A tryptophan on a loop marks this site on a DUF7666 domain-containing protein from Gammaproteobacteria, alongside a series of loop tyrosines. An 89-residue minibinder meets these loops with two helices. All structures and binding changes here are computed, not measured.

Target sequence: MLSYYSPAVSKFAVVKMSGETSKDSDDTKIASAKITIETEINLPEMIKKAVEWIKGKVDWDAAKVSNTGDQSAATNTGYRSVATNTGYRSVATNTGDQSAATNTGYWSAATNTGDRSAATNTGYWSAATNTGYRSAATNTGDQSVAEVSGKQSIAVALGWQSKAKASINGAIVCVYRNHDGELIHIKASKVGENNIKADTWYTLDEIGEFVEVKDD

Starting binder: MKIELEFVEFDENDTSYQETRNKFIESLGKLYDMLLDLDDMVEVTLGGNSRRGNAGEFKEIILEVMNSVEEASLKEVKEIKKEFKKLFE

Backbone model:
């Protein structure tokens, strides 16, 4: 079993030692191999769908910014533009209307302020935040957060022990996953329904009821 | 440069898949944070055992371990943790 850590680390270390430089352009690098594998095998469905939706609305030749470095920033401001990052503790930020900010890094942030825009994250302990009108913040990471503060916006928290927050005239989607990670409950609510308050963090408990989470 | 590390240990009676996996990832993240701004040779000590290496290489190994743990079963997470510790023996 630990063969894939030991063989993966052993294979990984051999590939890394032959390349030695950081992730970029070295065709023997483990980071390059991981990027390929994640793209083909297990791209989170929410991120994949968000990217596909945005591809139909963005001029990819003129308006894409992508980054992969630790603590790096990918920033864009154009209408229908895309900012993408995968770095550890990195940030993807966009301000354009109908734009996308996407991140997959651990402890990372995807932030958008554009109207009808998307902020999407899959990283462990990550944040997806959107302040735009009719916007979305979606997160599949474990112990992650999704927050919207624009009217008519939806925060979608899909990870284990994740939480969601929305402002007045917004909505949340939360899940409960058991200790094996199985999806047990999913529930959506508008602010003002089901006792959901504005600007308040929520998760679901094991019986599928919304529970307020103190931020402090 | 010498960096001394201790894993955050979780309750050995905790058999929860999500708890075990997420606690290990959290511990790896703390180690990664100690190396974030380093790109020189470092000596990393874990549990009284030390290994010298380039900080960038340690970071790459740690990230690959975190990615492997994402897809791993409970048994595999425990084995990955054990093999990771062996790097310092």
């Amino acid at each position: 079993m630990l063969s894939y850590y030991s063989p993966a680390v052993s294979k990984f270390a051999v590939v890394k030692m032959s390349g030695e430089t950081s992730k970029d352009s070295d065709d023997t690098k483990i980071a390059s191999a991981k990027i390929t594998i994640e793209t083909e095998i297990n791209l989170p469905e929410m991120i994949k769908k968000a990217v596909e939706w945005i591809k139909g609305k963005v001029d990819w030749d003129a308006a894409k910014v992508s980054n992969t470095g630790d603590q790096s920033a990918a920033t864009n401001t154009g209408y229908r533009s895309v900012a993408t990052n995968t770095g550890y503790r990195s940030v993807a930020t966009n301000t354009g209307d109908q734009s996308a900010a996407t991140n997959t890094g651990y402890w990372s942030a995807a932030t958008n302020t554009g109207d009808r825009s998307a902020a999407t994250n899959t990283g462990y302990w990550s944040a997806a935040t959107n302040t735009g009108y009719r916007s979305a913040a979606t997160n599949t990471g474990d112990q992650s957060v999704a927050e919207v503060s624009g009217k008519q916006s939806i925060a979608v928290a899909l990870g284990w022990q994740s939480k969601a927050k929305a402002s007045i005239n917004g909505a949340i989607v939360c899940v409960y996953r058991n200790h094996d990670g199985e999806l047990i409950h999913i529930k959506a609510s508008k602010v003002g329904e089901n006792n959901i308050k504005a600007d308040t963090w929520y998760t679901l408990d094991e019986i599928g009821e919304f529970v307020e989470v103190k931020d402090d | 440069m010498k960096i001394e590390l201790e894993f955050v240990e979780f309750d050995e009676n905790d058999t929860s898949y999500q708890e075990t996996r997420n606690k290990f990832i959290e511990s790896l993240g703390k180690l990664y944070d100690m190396l974030l701004d380093l790109d020189d040779m470092v000596e990393v000590t874990l549990g009284g055992n030390s290994r010298r290496g380039n900080a960038g290489e340690f970071k790459e190994i740690i990230l690959e371990v975190m990615n492997s743990v994402e897809e791993a079963s409970l048994k595999e997470v425990k084995e990955i943790k054990k093999e990771f510790k062996k790097l310092f023996e």

Each round makes one or more swaps in the reference, the best binder so far.

## Round 1: Asn22Ser

Binder Asn22, in helix 1, lies against target Tyr124 and Trp160 and hydrogen-bonds to Asp142. Will Asn22Ser let the binder engage the target more strongly?

Prediction: Yes, more strongly, and Ser22 joins the reference. The binder shifts, and serine hydrogen-bonds to target Tyr124 and Gln143 while still touching Trp160. Binder Asp33 stops packing against target Tyr88. The shorter polar side chain probably fits better between the aromatic rings.

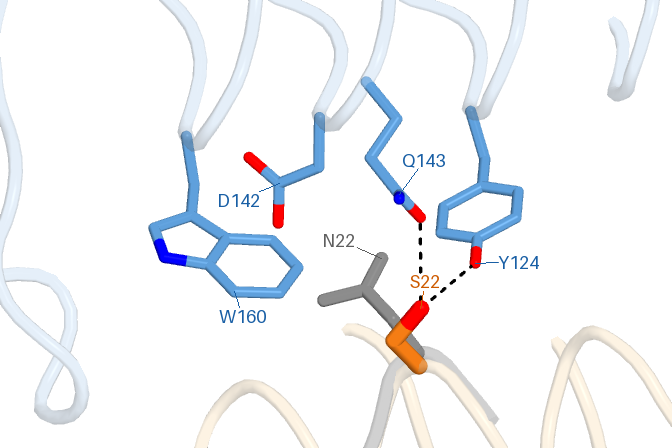
Asn22Ser, with the old side chain gray, the new one orange, and target Tyr124, Asp142, Gln143 and Trp160 blue. Only one of the repeated predictions is pictured each time, with dashes for its possible hydrogen bonds; a bond that most other predictions lack is treated as absent in the text.

## Round 2: Tyr32Trp and Glu70Arg

Binder Tyr32, in helix 1, touches target Tyr88 and hydrogen-bonds to target Asp70. Binder Glu70, in helix 2, hydrogen-bonds to target Tyr106. With Tyr32Trp and Glu70Arg, is predicted binding up, down or flat?

Prediction: Far down. The variant has no reliable placement on the target. Either the larger ring or the reversed charge could be responsible.

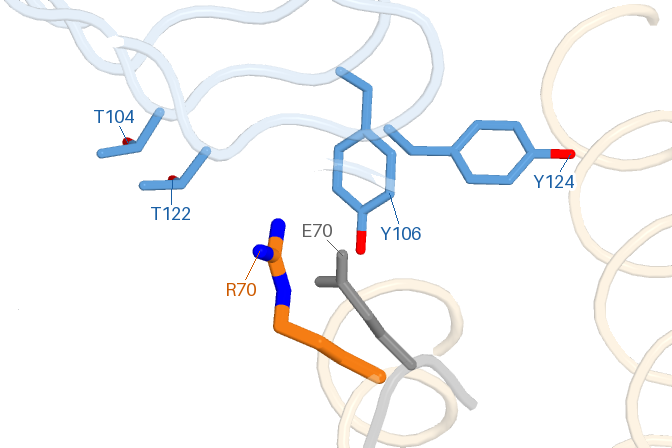
Glu70Arg, overlaid on the reference pose, with target Tyr106 and Tyr124.

## Round 3: Ile25Leu

Binder Ile25, in helix 1, nestles against target Tyr106, Trp107 and Tyr124. After Ile25Leu, is the binder expected to bind more or less avidly?

Prediction: Less avidly, it seems. The pose moves and leucine keeps only target Tyr124, although binder Asp33 regains its packing against target Tyr88. Isoleucine's shape apparently suits this aromatic cluster better.

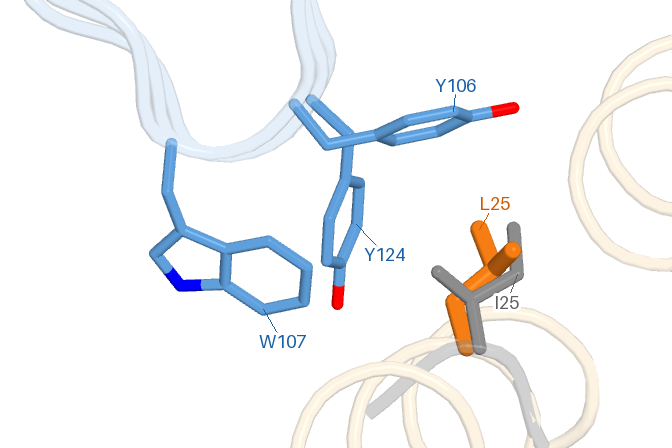
Ile25Leu beside target Tyr106, Trp107 and Tyr124.

## Round 4: Met66Gly

Binder Met66, in helix 2, rests on target Tyr88 and Tyr106, with a backbone hydrogen bond to the latter. Does Met66Gly help, hurt or make no difference?

Prediction: It hurts badly. No dependable pose emerges. Glycine removes the side chain that covers both rings and may also loosen the helix.

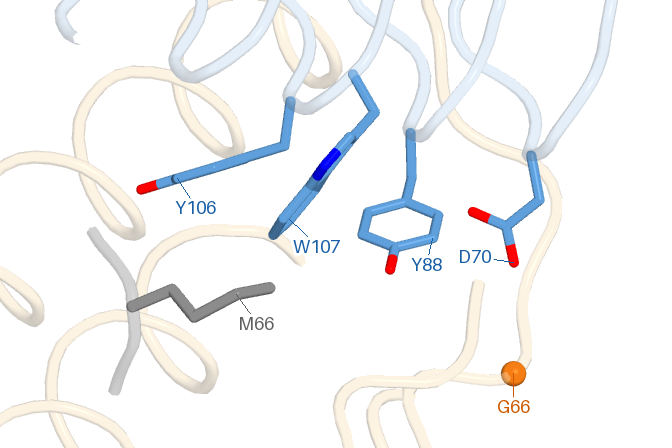
Met66Gly, overlaid on the reference pose, with target Tyr88 and Tyr106.

## Round 5: Tyr32Phe

Binder Tyr32 leans on target Asp70 and Tyr88 and hydrogen-bonds to that aspartate. Will Tyr32Phe strengthen the modelled binding?

Prediction: No, it weakens it. Phenylalanine keeps the packing but loses the hydrogen bond, which suggests that the tyrosine hydroxyl matters.

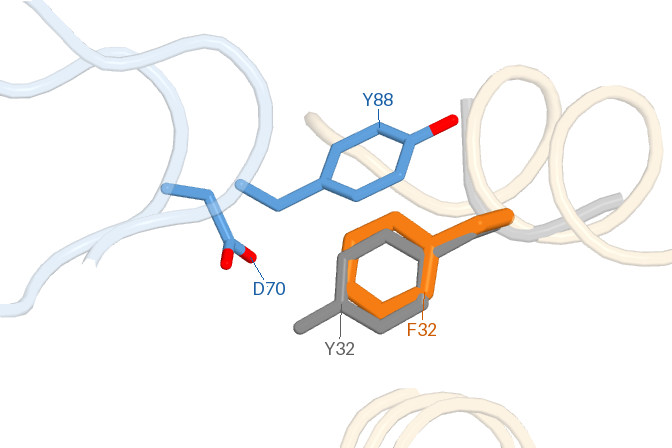
Tyr32Phe with target Asp70 and Tyr88, the reference overlaid on the new pose.

## Round 6: Glu26Lys and Glu70Asp

Binder Glu26, in helix 1, only grazes target Trp107 and Tyr124, while binder Glu70 hydrogen-bonds to target Tyr106. Do Glu26Lys and Glu70Asp leave predicted binding up, down or flat?

Prediction: Flat, so the reference stands. In a shifted pose, binder Lys26 meets target Trp125, while the binder's shortened Asp70 scarcely reaches target Tyr106. A gain may offset a loss, or neither may matter much.

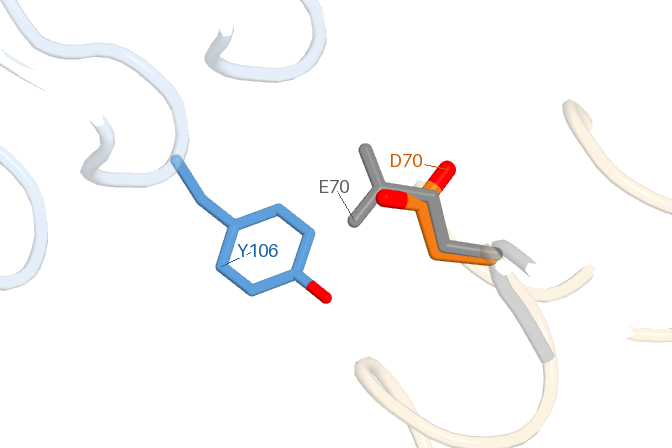
Glu70Asp with target Tyr106, the reference overlaid on the new pose.

## Round 7: Arg21Trp

Binder Arg21, in helix 1, forms a salt bridge with target Asp142. After Arg21Trp, is modelled binding more or less avid?

Prediction: Much less avid, it seems. The binder's position becomes uncertain. Tryptophan cannot pair with the charge, and its rigid bulk may fit poorly where a flexible chain lay.

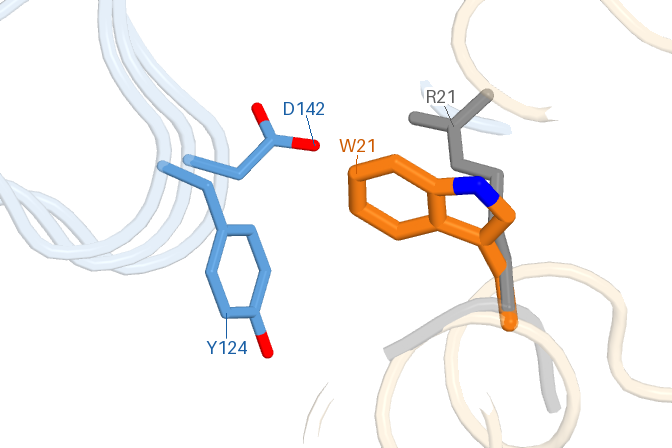
Arg21Trp, overlaid on the reference pose, with target Tyr124 and Asp142.

## Round 8: Met66Ile

Binder Met66 spans target Tyr88 and Tyr106. Is Met66Ile helpful, harmful or neutral?

Prediction: Very harmful. As with glycine, no convincing complex forms. Hydrophobicity alone seems insufficient, and the two rings may need methionine's long, unbranched reach.

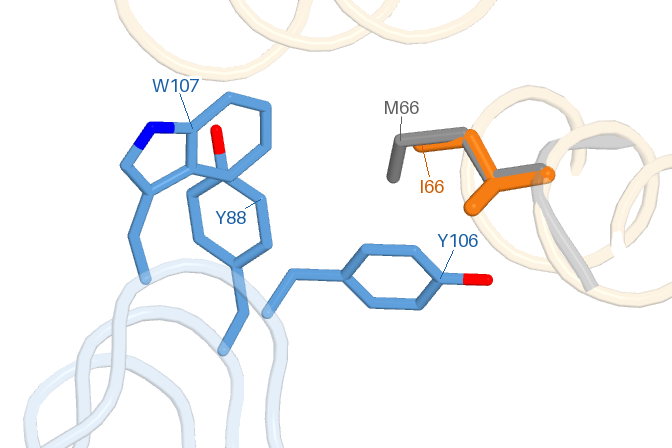
Met66Ile, overlaid on the reference pose, with target Tyr88, Tyr106 and Trp107.

## Round 9: Glu26Ile

Binder Glu26 sits at the fringe of target Trp107 and Tyr124. Will Glu26Ile let the binder engage more strongly?

Prediction: No, far less strongly. There is no trustworthy pose, and glutamate's faint contacts do not explain the drop. Since lysine is tolerated in round 6, this position may prefer a flexible, polar side chain.

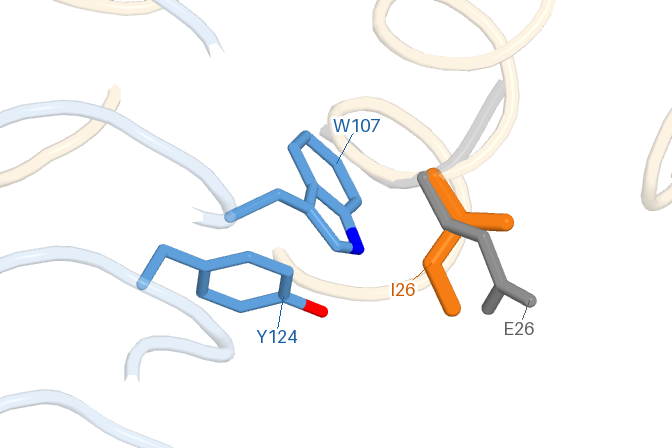
Glu26Ile, overlaid on the reference pose, with target Trp107 and Tyr124.

## Round 10: Ile25Thr

Binder Ile25 contacts target Tyr106, Trp107 and Tyr124. Up, down or flat: how does Ile25Thr affect computed binding?

Prediction: Sharply down. The binder cannot be placed with confidence. Threonine branches like isoleucine but is smaller and polar, so, taken with leucine, it suggests that both shape and hydrophobicity count.

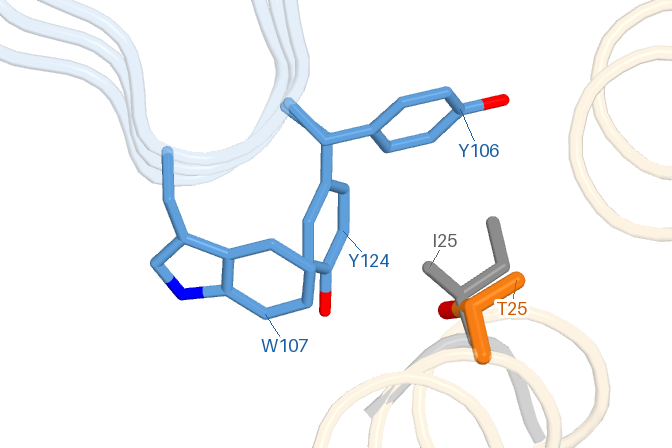
Ile25Thr, overlaid on the reference pose, with target Tyr106, Trp107 and Tyr124.

## Round 11: Asp33Leu

Binder Asp33, in helix 1, hydrogen-bonds to target Tyr88 and forms a salt bridge with Arg89. After Asp33Leu, is the binder expected to hold on more or less avidly?

Prediction: Far less avidly, it appears. The docking is left unresolved. Leucine can make neither polar interaction, which probably explains the loss.

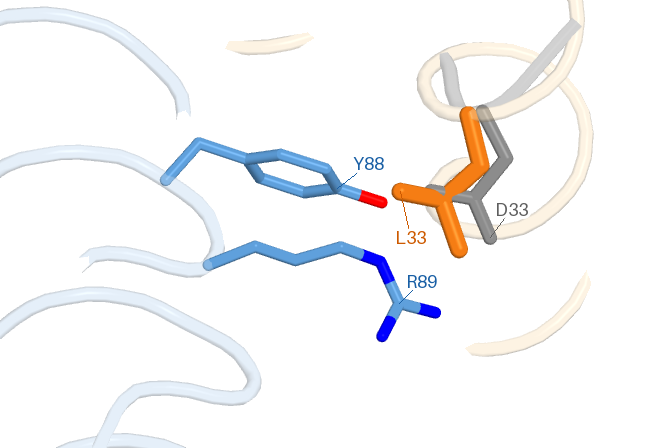
Asp33Leu, overlaid on the reference pose, with target Tyr88 and Arg89.

## Round 12: Gln18Val

Binder Gln18, in helix 1, touches target Trp160, His179 and Gly181, and its backbone hydrogen-bonds to that of His179. How does Gln18Val rate: helpful, harmful or neutral?

Prediction: Neutral, and the reference keeps glutamine. Valine retains all these contacts except target Gly181, so the side-chain amide looks dispensable.

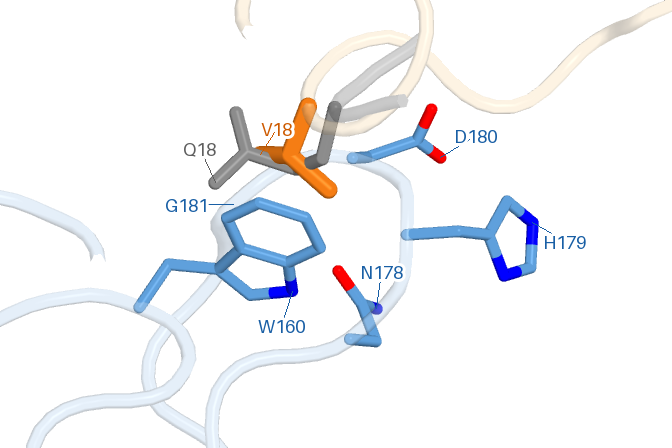
Gln18Val with target Trp160, His179 and Gly181, the reference overlaid on the new pose.

## Round 13: Gln18Met

Binder Gln18 lies against target Trp160 and the loop bearing His179 and Gly181. Will Gln18Met make the modelled engagement stronger?

Prediction: Yes, stronger, and Met18 enters the reference. Methionine keeps glutamine's contacts and adds target Asp180. A long, pliable, nonpolar chain probably fills this space better than glutamine or the short valine.

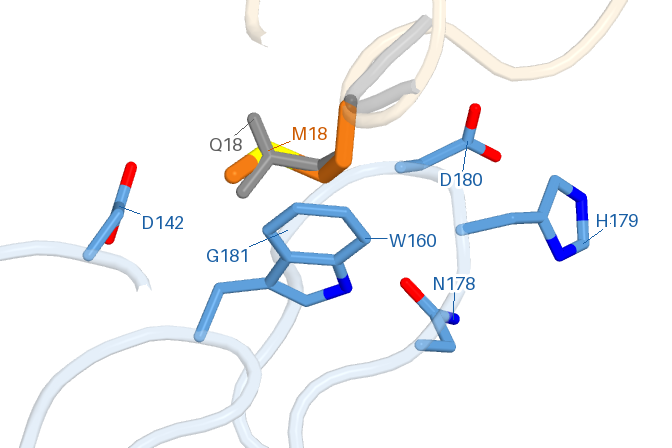
Gln18Met beside target Trp160, His179, Asp180 and Gly181.

## Round 14: Thr15Lys and Tyr17Leu

Binder Thr15, in a loop, makes no lasting target contact. Binder Tyr17, in helix 1, touches target Asp180 and bonds backbone to backbone with His179. With Thr15Lys and Tyr17Leu, is predicted binding up, down or flat?

Prediction: Up, and both swaps carry forward. Binder Lys15 just brushes target His179, and binder Leu17 keeps tyrosine's contacts. Elsewhere, binder Glu26 gains a hydrogen bond to target Tyr124, while binder Arg21 loses its salt bridge to target Asp142. These contacts do not clearly explain the gain, and neither swap can be credited alone.

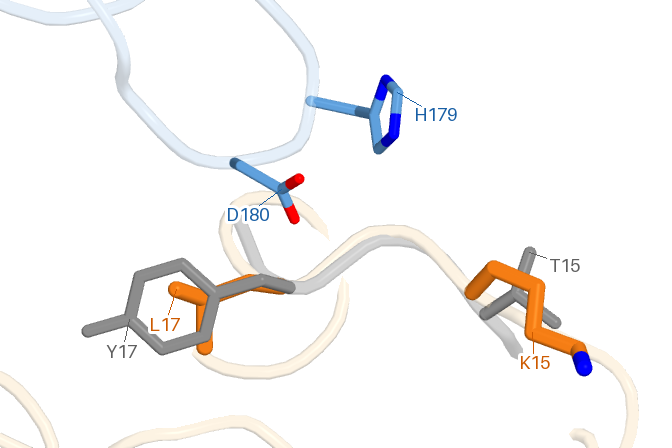
Thr15Lys and Tyr17Leu beside target His179 and Asp180.

## Round 15: Met18Leu

Binder Met18 contacts target Trp160, His179, Asp180 and Gly181. After Met18Leu, is computed binding more or less avid?

Prediction: Less avid, it seems, so methionine stays. Leucine has the same partners, and binder Ser16 now touches target His179, leaving the decline unexplained by contacts. A branched chain may simply fit less closely.

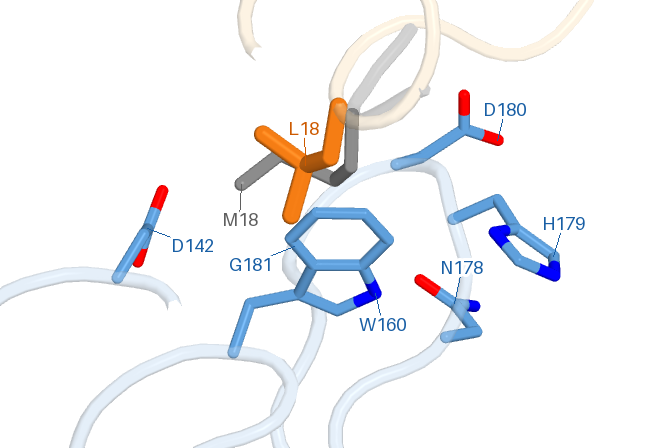
Met18Leu beside target Trp160, His179, Asp180 and Gly181.

## What this target wants

The best design carries Thr15Lys, Tyr17Leu, Gln18Met and Asn22Ser. It ranks far above the start, with a confidently predicted interface.

Final binder: MKIELEFVEFDENDKSLMETRSKFIESLGKLYDMLLDLDDMVEVTLGGNSRRGNAGEFKEIILEVMNSVEEASLKEVKEIKKEFKKLFE

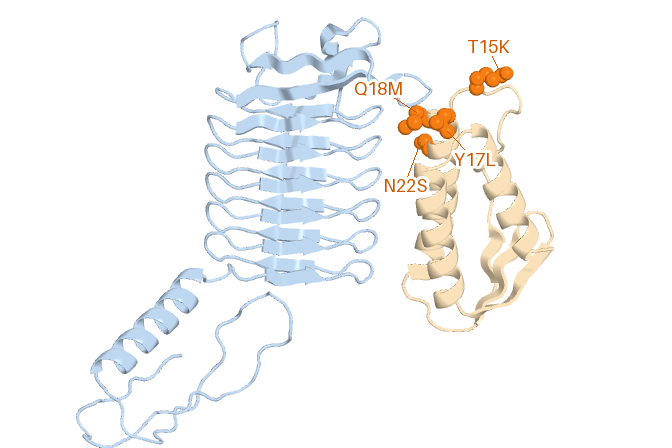
The final complex, with the target pale blue, the binder pale orange, and side chains that differ from the start as orange spheres.

The predictions favor well-fitted nonpolar side chains against the target's aromatic loops: binder Met18 at target Trp160, binder Ile25 at target Tyr106 and Tyr124, and binder Met66 across target Tyr88 and Tyr106. They also favor specific polar partners: a small Ser22 for target Tyr124 and Gln143, the Tyr32 hydroxyl for target Asp70, and an acidic Asp33 for target Tyr88 and Arg89. Binder Lys15 and Leu17 are supported only as a pair.

On the binder, the predictions argue against leucine in place of Met18, Ile25 or Asp33, threonine at 25, phenylalanine at 32, and glycine or isoleucine at 66. They also disfavor tryptophan at 21, isoleucine at 26, and Trp32 combined with Arg70.